# Mutating a minibinder against a metal-sulfur cluster assembly factor

The target, a metal-sulfur cluster assembly factor from Pallidibacillus: MTIEDKIYEELKFVFDPEFGVSIVDLGYIYQLHVDEQYNVKITMTCISESVQIQDWLKSGVEFAVASVDGIKSVTVELVSEPKWNPSMMKKSIKNELIGIKEK

The starting minibinder, 64 residues long: SSVLRPPSRKLRDAAVRLAEREGVPKGAKVRAARERDYVFLRFEGYQIFIFPKSMLRRFIRENQ

A model of the two together, with the target as the first chain:
């Protein structure tokens, strides 16, 4: 497994508290970059407009990435562009969430 | 390598008790860290638990 693969595997354990779903499956991770010195830069989004939930998720991502052996540093940038939309979700999760949504 | 700072024992123990309420077995191996206003718990096979320090401090007061 690459270091990027190990990072993504750990990020799967960070859950959005409103959806109860992994942020990886929700498509929140827009960019992951690891340099030659193992400094990690993540660009991500969040559906919630709550500053508290945004900060909570950013901190959870920082913890998850920092816990991967070999990582020197973590920078997480929370962005609003491109604006998140349902097509960014993993297909199996999108089907479950659409099914939860009442007509 | 990244170095995660441990929480105080009091905060860690409170966080573990709350995770046990969520179904984590007592005595499960845990990796705990703190950053800014949060305590994090990592148990094998569970989502990462993220607790605000203020929540843990309130829990400690109410359960002494």
């Amino acid at each position: 497994m690459t270091i990027e693969d190990k990072i993504y595997e750990e990020l799967k354990f960070v859950f959005d508290p409103e959806f109860g779903v992994s942020i990886v499956d929700l498509g929140y991770i827009y960019q992951l970059h690891v340099d030659e010195q193992y400094n990690v830069k993540i660009t991500m989004t969040c559906i919630s407009e709550s500053v508290q939930i945004q900060d909570w998720l950013k901190s959870g991502v920082e913890f998850a990435v920092a816990s991967v052996d070999g990582i020197k540093s973590v920078t997480v940038e929370l962005v609003s562009e491109p604006k998140w939309n349902p097509s960014m979700m993993k297909k199996s999760i999108k089907n479950e969430l659409i099914g939860i949504k009442e007509k | 390598s990244s170095v995660l700072r441990p929480p105080s024992r009091k905060l860690r123990d409170a966080a573990v008790r709350l995770a046990e309420r969520e179904g984590v077995p007592k005595g499960a191996k845990v990796r705990a860290a703190r950053e800014r206003d949060y305590v994090f718990l990592r148990f094998e096979g569970y989502q990462i638990f993220i607790f605000p320090k203020s929540m843990l401090r309130r829990f400690i007061r109410e359960n002494q």

The site was mostly helical. Target F13, W56, F63 and A64 offered hydrophobic surface, with the small G60 and polar S59 among them and the acidic E10, D55 and E62 nearby. The binder covered it with three strands and their loops. Its L4, A33, F40, R42 and I48 all met target F63, while its Y38 and I50 lay against target W56.

All structures and changes in binding described here were predicted by computation, and none was measured. Each variant was made from the best design so far, called the template, and compared with it. Mutations always refer to the binder.

## The hydrophobic patch and the binder's N-terminus

I48Y weakened the modelled interaction, and the starting design remained the template. In its loop, I48 had packed against target F13, F63 and A64 and shared a backbone hydrogen bond with F13. The tyrosine variant could not be placed reliably on the target. A long ring tipped with a hydroxyl may have been a poor fit for a space that suited a compact, branched side chain.

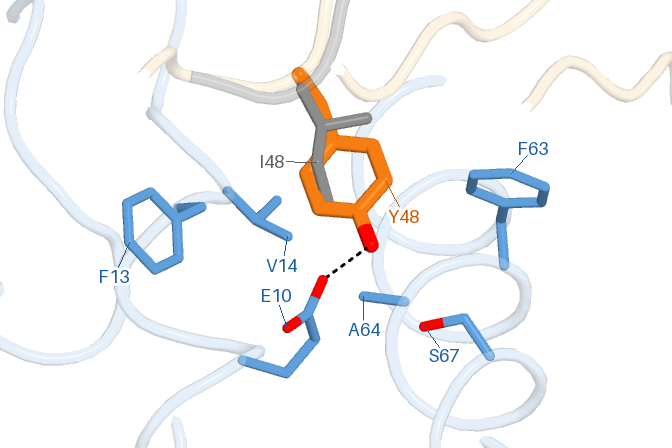
I48Y near target F13, F63 and A64, with the old side chain in gray, the new one in orange and target residues in blue. These views use one predicted model apiece and draw its polar contacts as dashes; some don't hold up in repeat predictions, and the text doesn't count them.

With R36M+I50V, the modelled interaction became much weaker, and the pair was dropped. Loop residue R36 had formed salt bridges with target D55 and E62 and a hydrogen bond with S59. I50, on the third strand, had rested on target W56 and G60. Methionine cannot form salt bridges, and valine is a carbon shorter than isoleucine, so either change could have hurt. No dependable pose emerged to show what replaced those contacts.

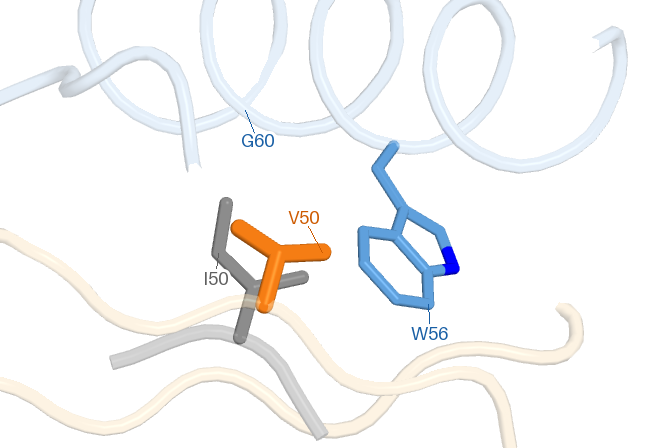
I50V beside target W56 and G60.

S2W left the modelled interaction about the same and was not kept. Near the N-terminus, serine had only grazed target A66, I71 and K72, whereas tryptophan packed against target E62, A66 and V74. Extra contact at this probably flexible end brought no evident benefit.

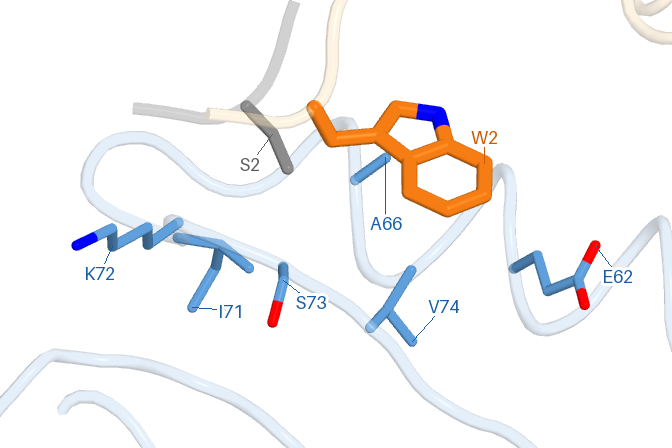
S2W with target E62, A66, I71, K72 and V74.

S2K+I48M made the modelled interaction far weaker, so the template stayed as it was. The binder's position became uncertain. Since S2 had contributed little contact, the likelier cause was replacing I48 with a flexible, unbranched methionine against target F13, F63 and A64. That would agree with I48Y, although a contribution from the lysine could not be excluded.

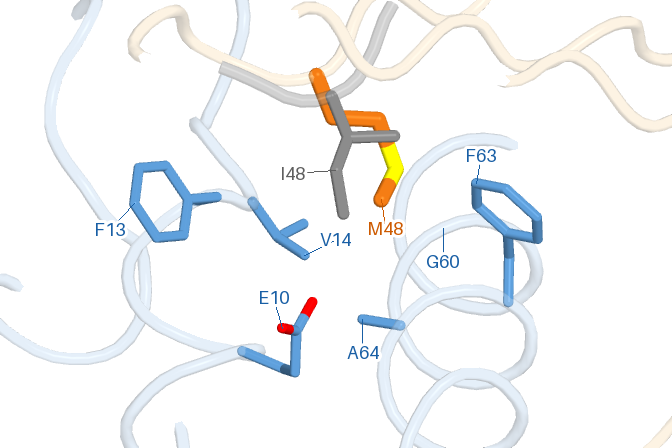
I48M among target F13, G60, F63 and A64.

## Around target S59 and F63

E35D strengthened the modelled interaction greatly and became the template. In the loop between the first two strands, E35 had sat close to target E62, an acid beside an acid. Aspartate still lay near that like charge, but it also formed a hydrogen bond with target S59. Elsewhere, binder Y38 gained a hydrogen bond to the backbone of target W56, and binder D37 came near another like charge, target D55. The shorter side chain plausibly held its carboxylate at a better distance for the serine and let the loop settle differently.

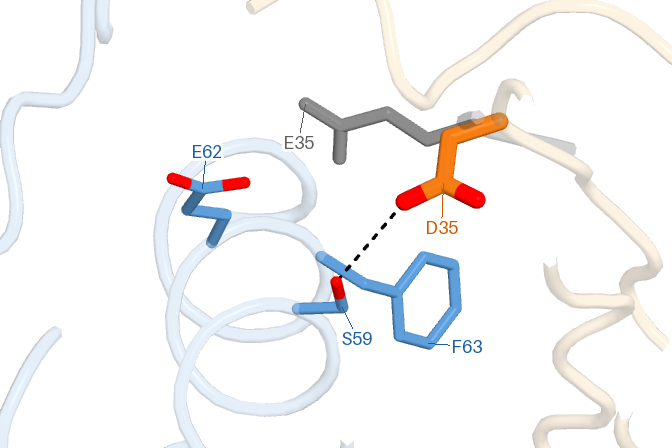
E35D next to target S59, E62 and F63.

S8R+F40L gave a stronger modelled interaction, and both mutations were carried forward. Neither serine nor arginine at position 8 made lasting contact with the target. On the second strand, F40 had packed against target S59, G60 and F63. Leucine kept S59 and F63 but gave up G60, and binder Y38 lost its hydrogen bond to target D55. A smaller hydrophobe may have fitted the helix more comfortably, or the arginine may have helped indirectly, perhaps through the binder's fold or overall charge. The pair did not separate these possibilities.

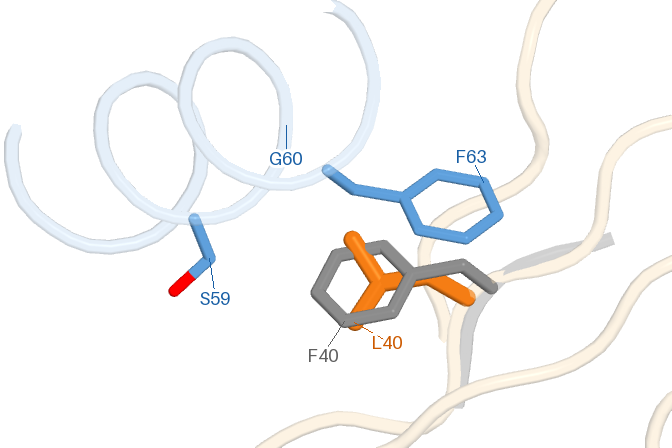
F40L against target S59, G60 and F63.

The modelled interaction weakened with D35E, a return to the original residue, so aspartate stayed. Glutamate touched target S59 without hydrogen bonding to it and remained near target E62. Binder Y38 traded its bond to the target W56 backbone for one to target D55, and binder R31 shifted its hydrogen bond on target S67 to that residue's backbone. Aspartate had now been preferred in two backgrounds, which supported the idea that length mattered here, since the charge was identical.

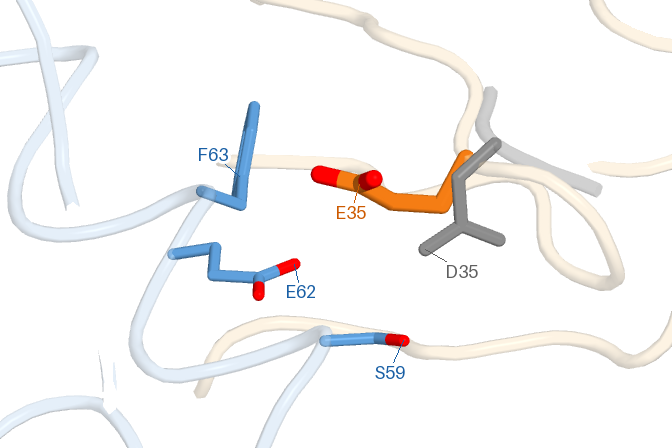
D35E alongside target S59, E62 and F63.

A33S produced a much weaker modelled interaction and was discarded. The methyl group of A33, on the first strand, had packed against target F63. With serine, the prediction no longer settled on a convincing complex. Serine adds only a hydroxyl, but burying one against an aromatic ring without a hydrogen-bond partner is costly, which may explain so large an effect.

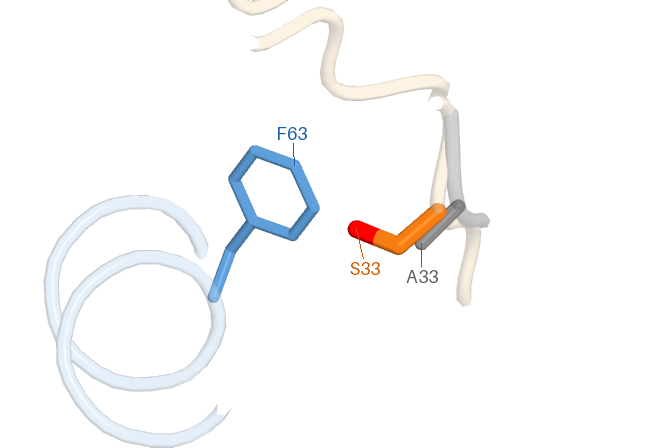
A33S near target F63, with the variant laid onto the earlier design's pose.

L40M made no clear difference to the modelled interaction, and leucine was retained. Methionine still packed on target F63, although the contact with target S59 disappeared, as did the hydrogen bond from binder R31 to target S67. Position 40 apparently accepted another hydrophobe of similar size, provided it reached F63.

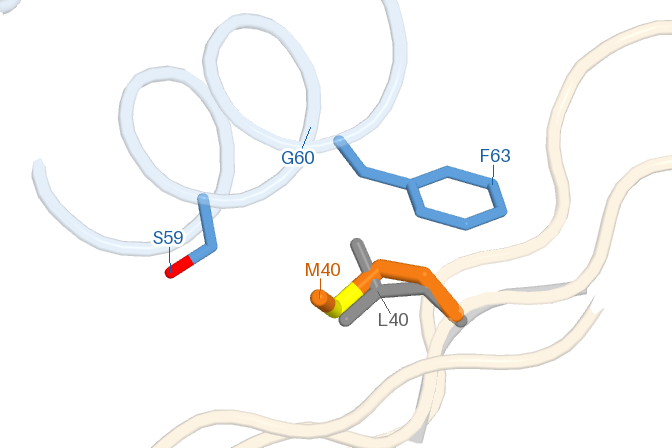
L40M facing target S59, G60 and F63.

After Y38F, the modelled interaction was essentially unchanged, and the template kept tyrosine. On the second strand, Y38 had packed against target D55, W56 and S59 and hydrogen bonded to the W56 backbone. Phenylalanine preserved the packing and lost the bond. This suggested that the ring did most of the work, and that the tyrosine's new bond had not been the main benefit of E35D.

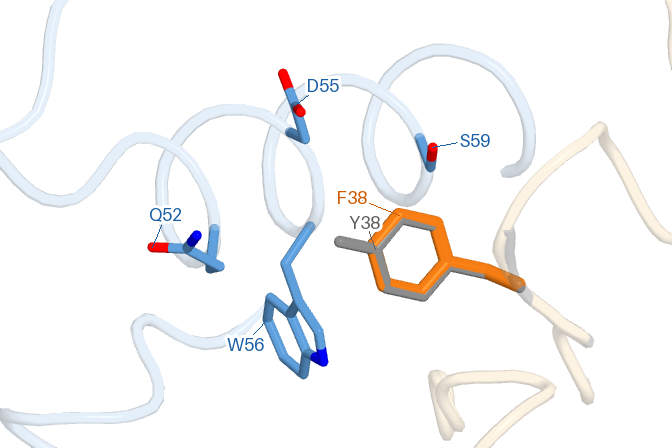
Y38F with target Q52, D55, W56 and S59.

L40T weakened the modelled interaction sharply and was set aside. Leucine had lain against target S59 and F63, whereas the threonine variant had no trustworthy placement. Threonine generally suits a strand, but it is short and partly polar. Phenylalanine, leucine and methionine had all reached target F63, and threonine probably could not cover that ring as they did.

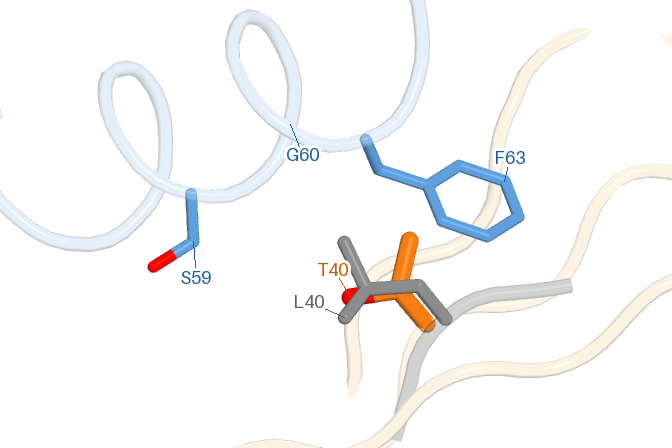
L40T close to target S59, G60 and F63.

## The binder's strands and flanking loops

R34E made the modelled interaction stronger and joined the template. Neither arginine nor glutamate at this first-strand position had a persistent contact with the target, so the contacts did not explain the gain. The binder was rich in arginine and lysine, and reversing one charge might have eased repulsion within it, but that remained a guess.

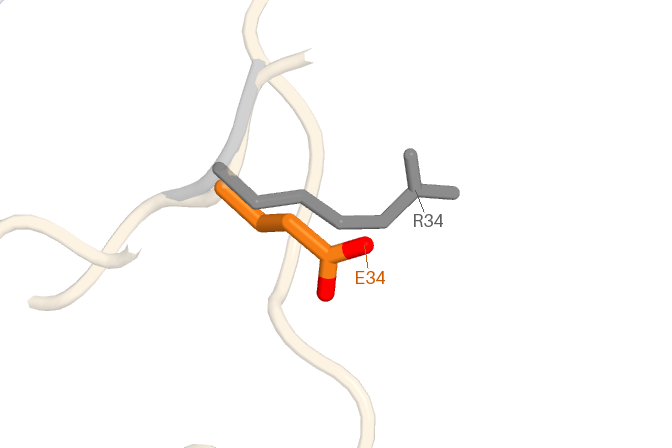
R34E, with no target residue close enough to be drawn.

With L41F, the modelled interaction grew weaker, and leucine stayed. Both side chains only brushed target F63, leaving no obvious explanation at the interface. Neighbouring residues on a strand point to opposite faces, so position 41 probably faced the binder's own interior, where a larger ring could have disturbed the support for L40 and R42.

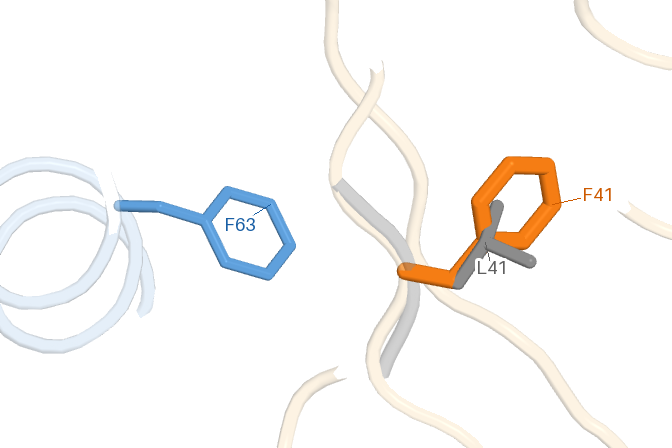
L41F and target F63.

L40F+Y46W also gave a weaker modelled interaction and was not adopted. Phenylalanine regained contact with target G60 while keeping S59 and F63, but binder D35 lost its hydrogen bond to target S59. At loop position 46, tryptophan made only glancing contact with target F13, as tyrosine had. The result fitted a preference for leucine at position 40, though that change was again paired with another and could not be blamed alone.

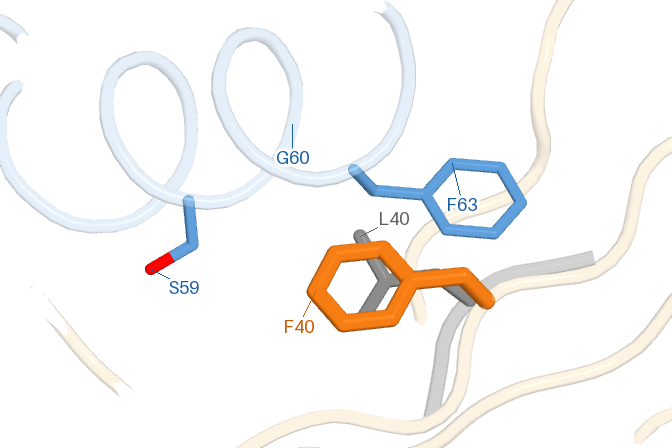
L40F beside target S59, G60 and F63.

L41Q+Y46L left the modelled interaction far weaker, and neither mutation was kept. Binder L41 and Y46 had made only marginal contact with target F63 and F13, respectively, yet the variant yielded no reliable complex. A polar glutamine in a probably buried position, or the loss of the tyrosine ring, may have unsettled the binder's own structure.

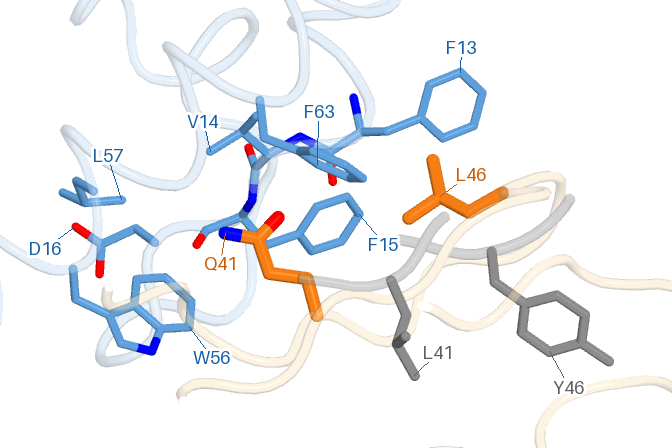
Y46L and L41Q near target F13, F15, W56 and F63, with the variant laid onto the earlier design's pose.

Y38F, now made in the template containing R34E, again left the modelled interaction about level and was not retained. This time the tyrosine had hydrogen bonded to both target D55 and the W56 backbone. Phenylalanine lost those bonds but kept its packing on target D55, W56 and S59, reinforcing the inference that the hydroxyl was dispensable.

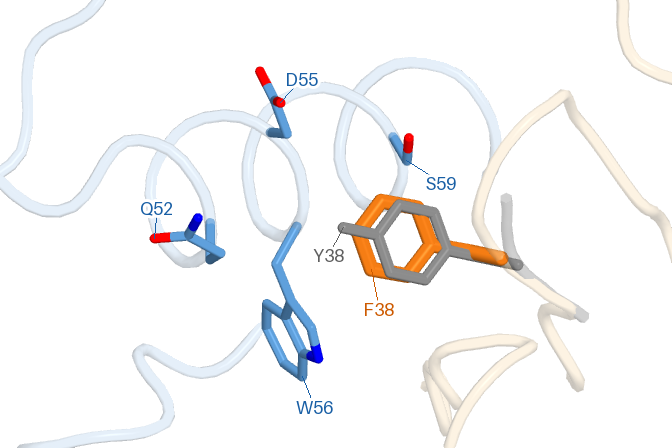
Y38F in the R34E background, with target Q52, D55, W56 and S59.

L4D caused a large weakening of the modelled interaction, and the template was unchanged. From the N-terminal loop, L4 had packed against target F63, whereas aspartate made no sustained contact with the target. A short, charged side chain prefers water to an aromatic surface, so the mutation probably removed part of the hydrophobic cover over F63.

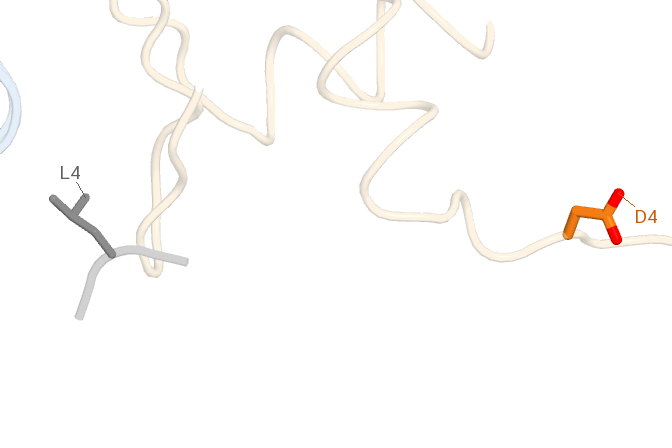
L4D, with the old binder laid onto the new pose and no target residue close enough to be drawn.

## The complex and what the target wants

The best design carried S8R+R34E+E35D+F40L. Its modelled interaction was much stronger than that of the starting design, and its interface was predicted with confidence.

Its sequence: SSVLRPPRRKLRDAAVRLAEREGVPKGAKVRAAEDRDYVLLRFEGYQIFIFPKSMLRRFIRENQ

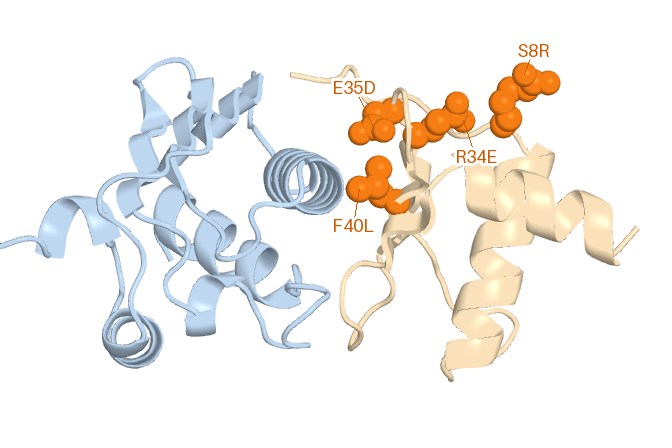
The whole final complex, with the target in pale blue, the binder in pale orange and side chains that differ from the start as orange spheres.

Above all, the predictions favored nonpolar cover over target F63 and its neighbours. That meant leucine at binder position 4, alanine at 33, leucine or methionine at 40 and isoleucine at 48. Near target W56, they favored an aromatic ring at binder position 38, with or without a hydroxyl. At position 35 they preferred aspartate, which hydrogen bonded to target S59, over the longer glutamate.

Binder R42 formed a salt bridge with target E10, Q47 packed on target F15, and I50 lay on target W56 and G60. These contacts persisted, but none of the three positions was tested alone. Away from the interface, the predictions favored glutamate over arginine at binder position 34, while the value of R8 remained unresolved.

The changes to avoid were polar or charged side chains at binder positions 4, 33 and 40, and bulkier rings at 41 and 48. Added contact did not itself ensure stronger predicted binding, as tryptophan at position 2 showed. The predictions favored side chains of the right length and polarity around target S59 and F63.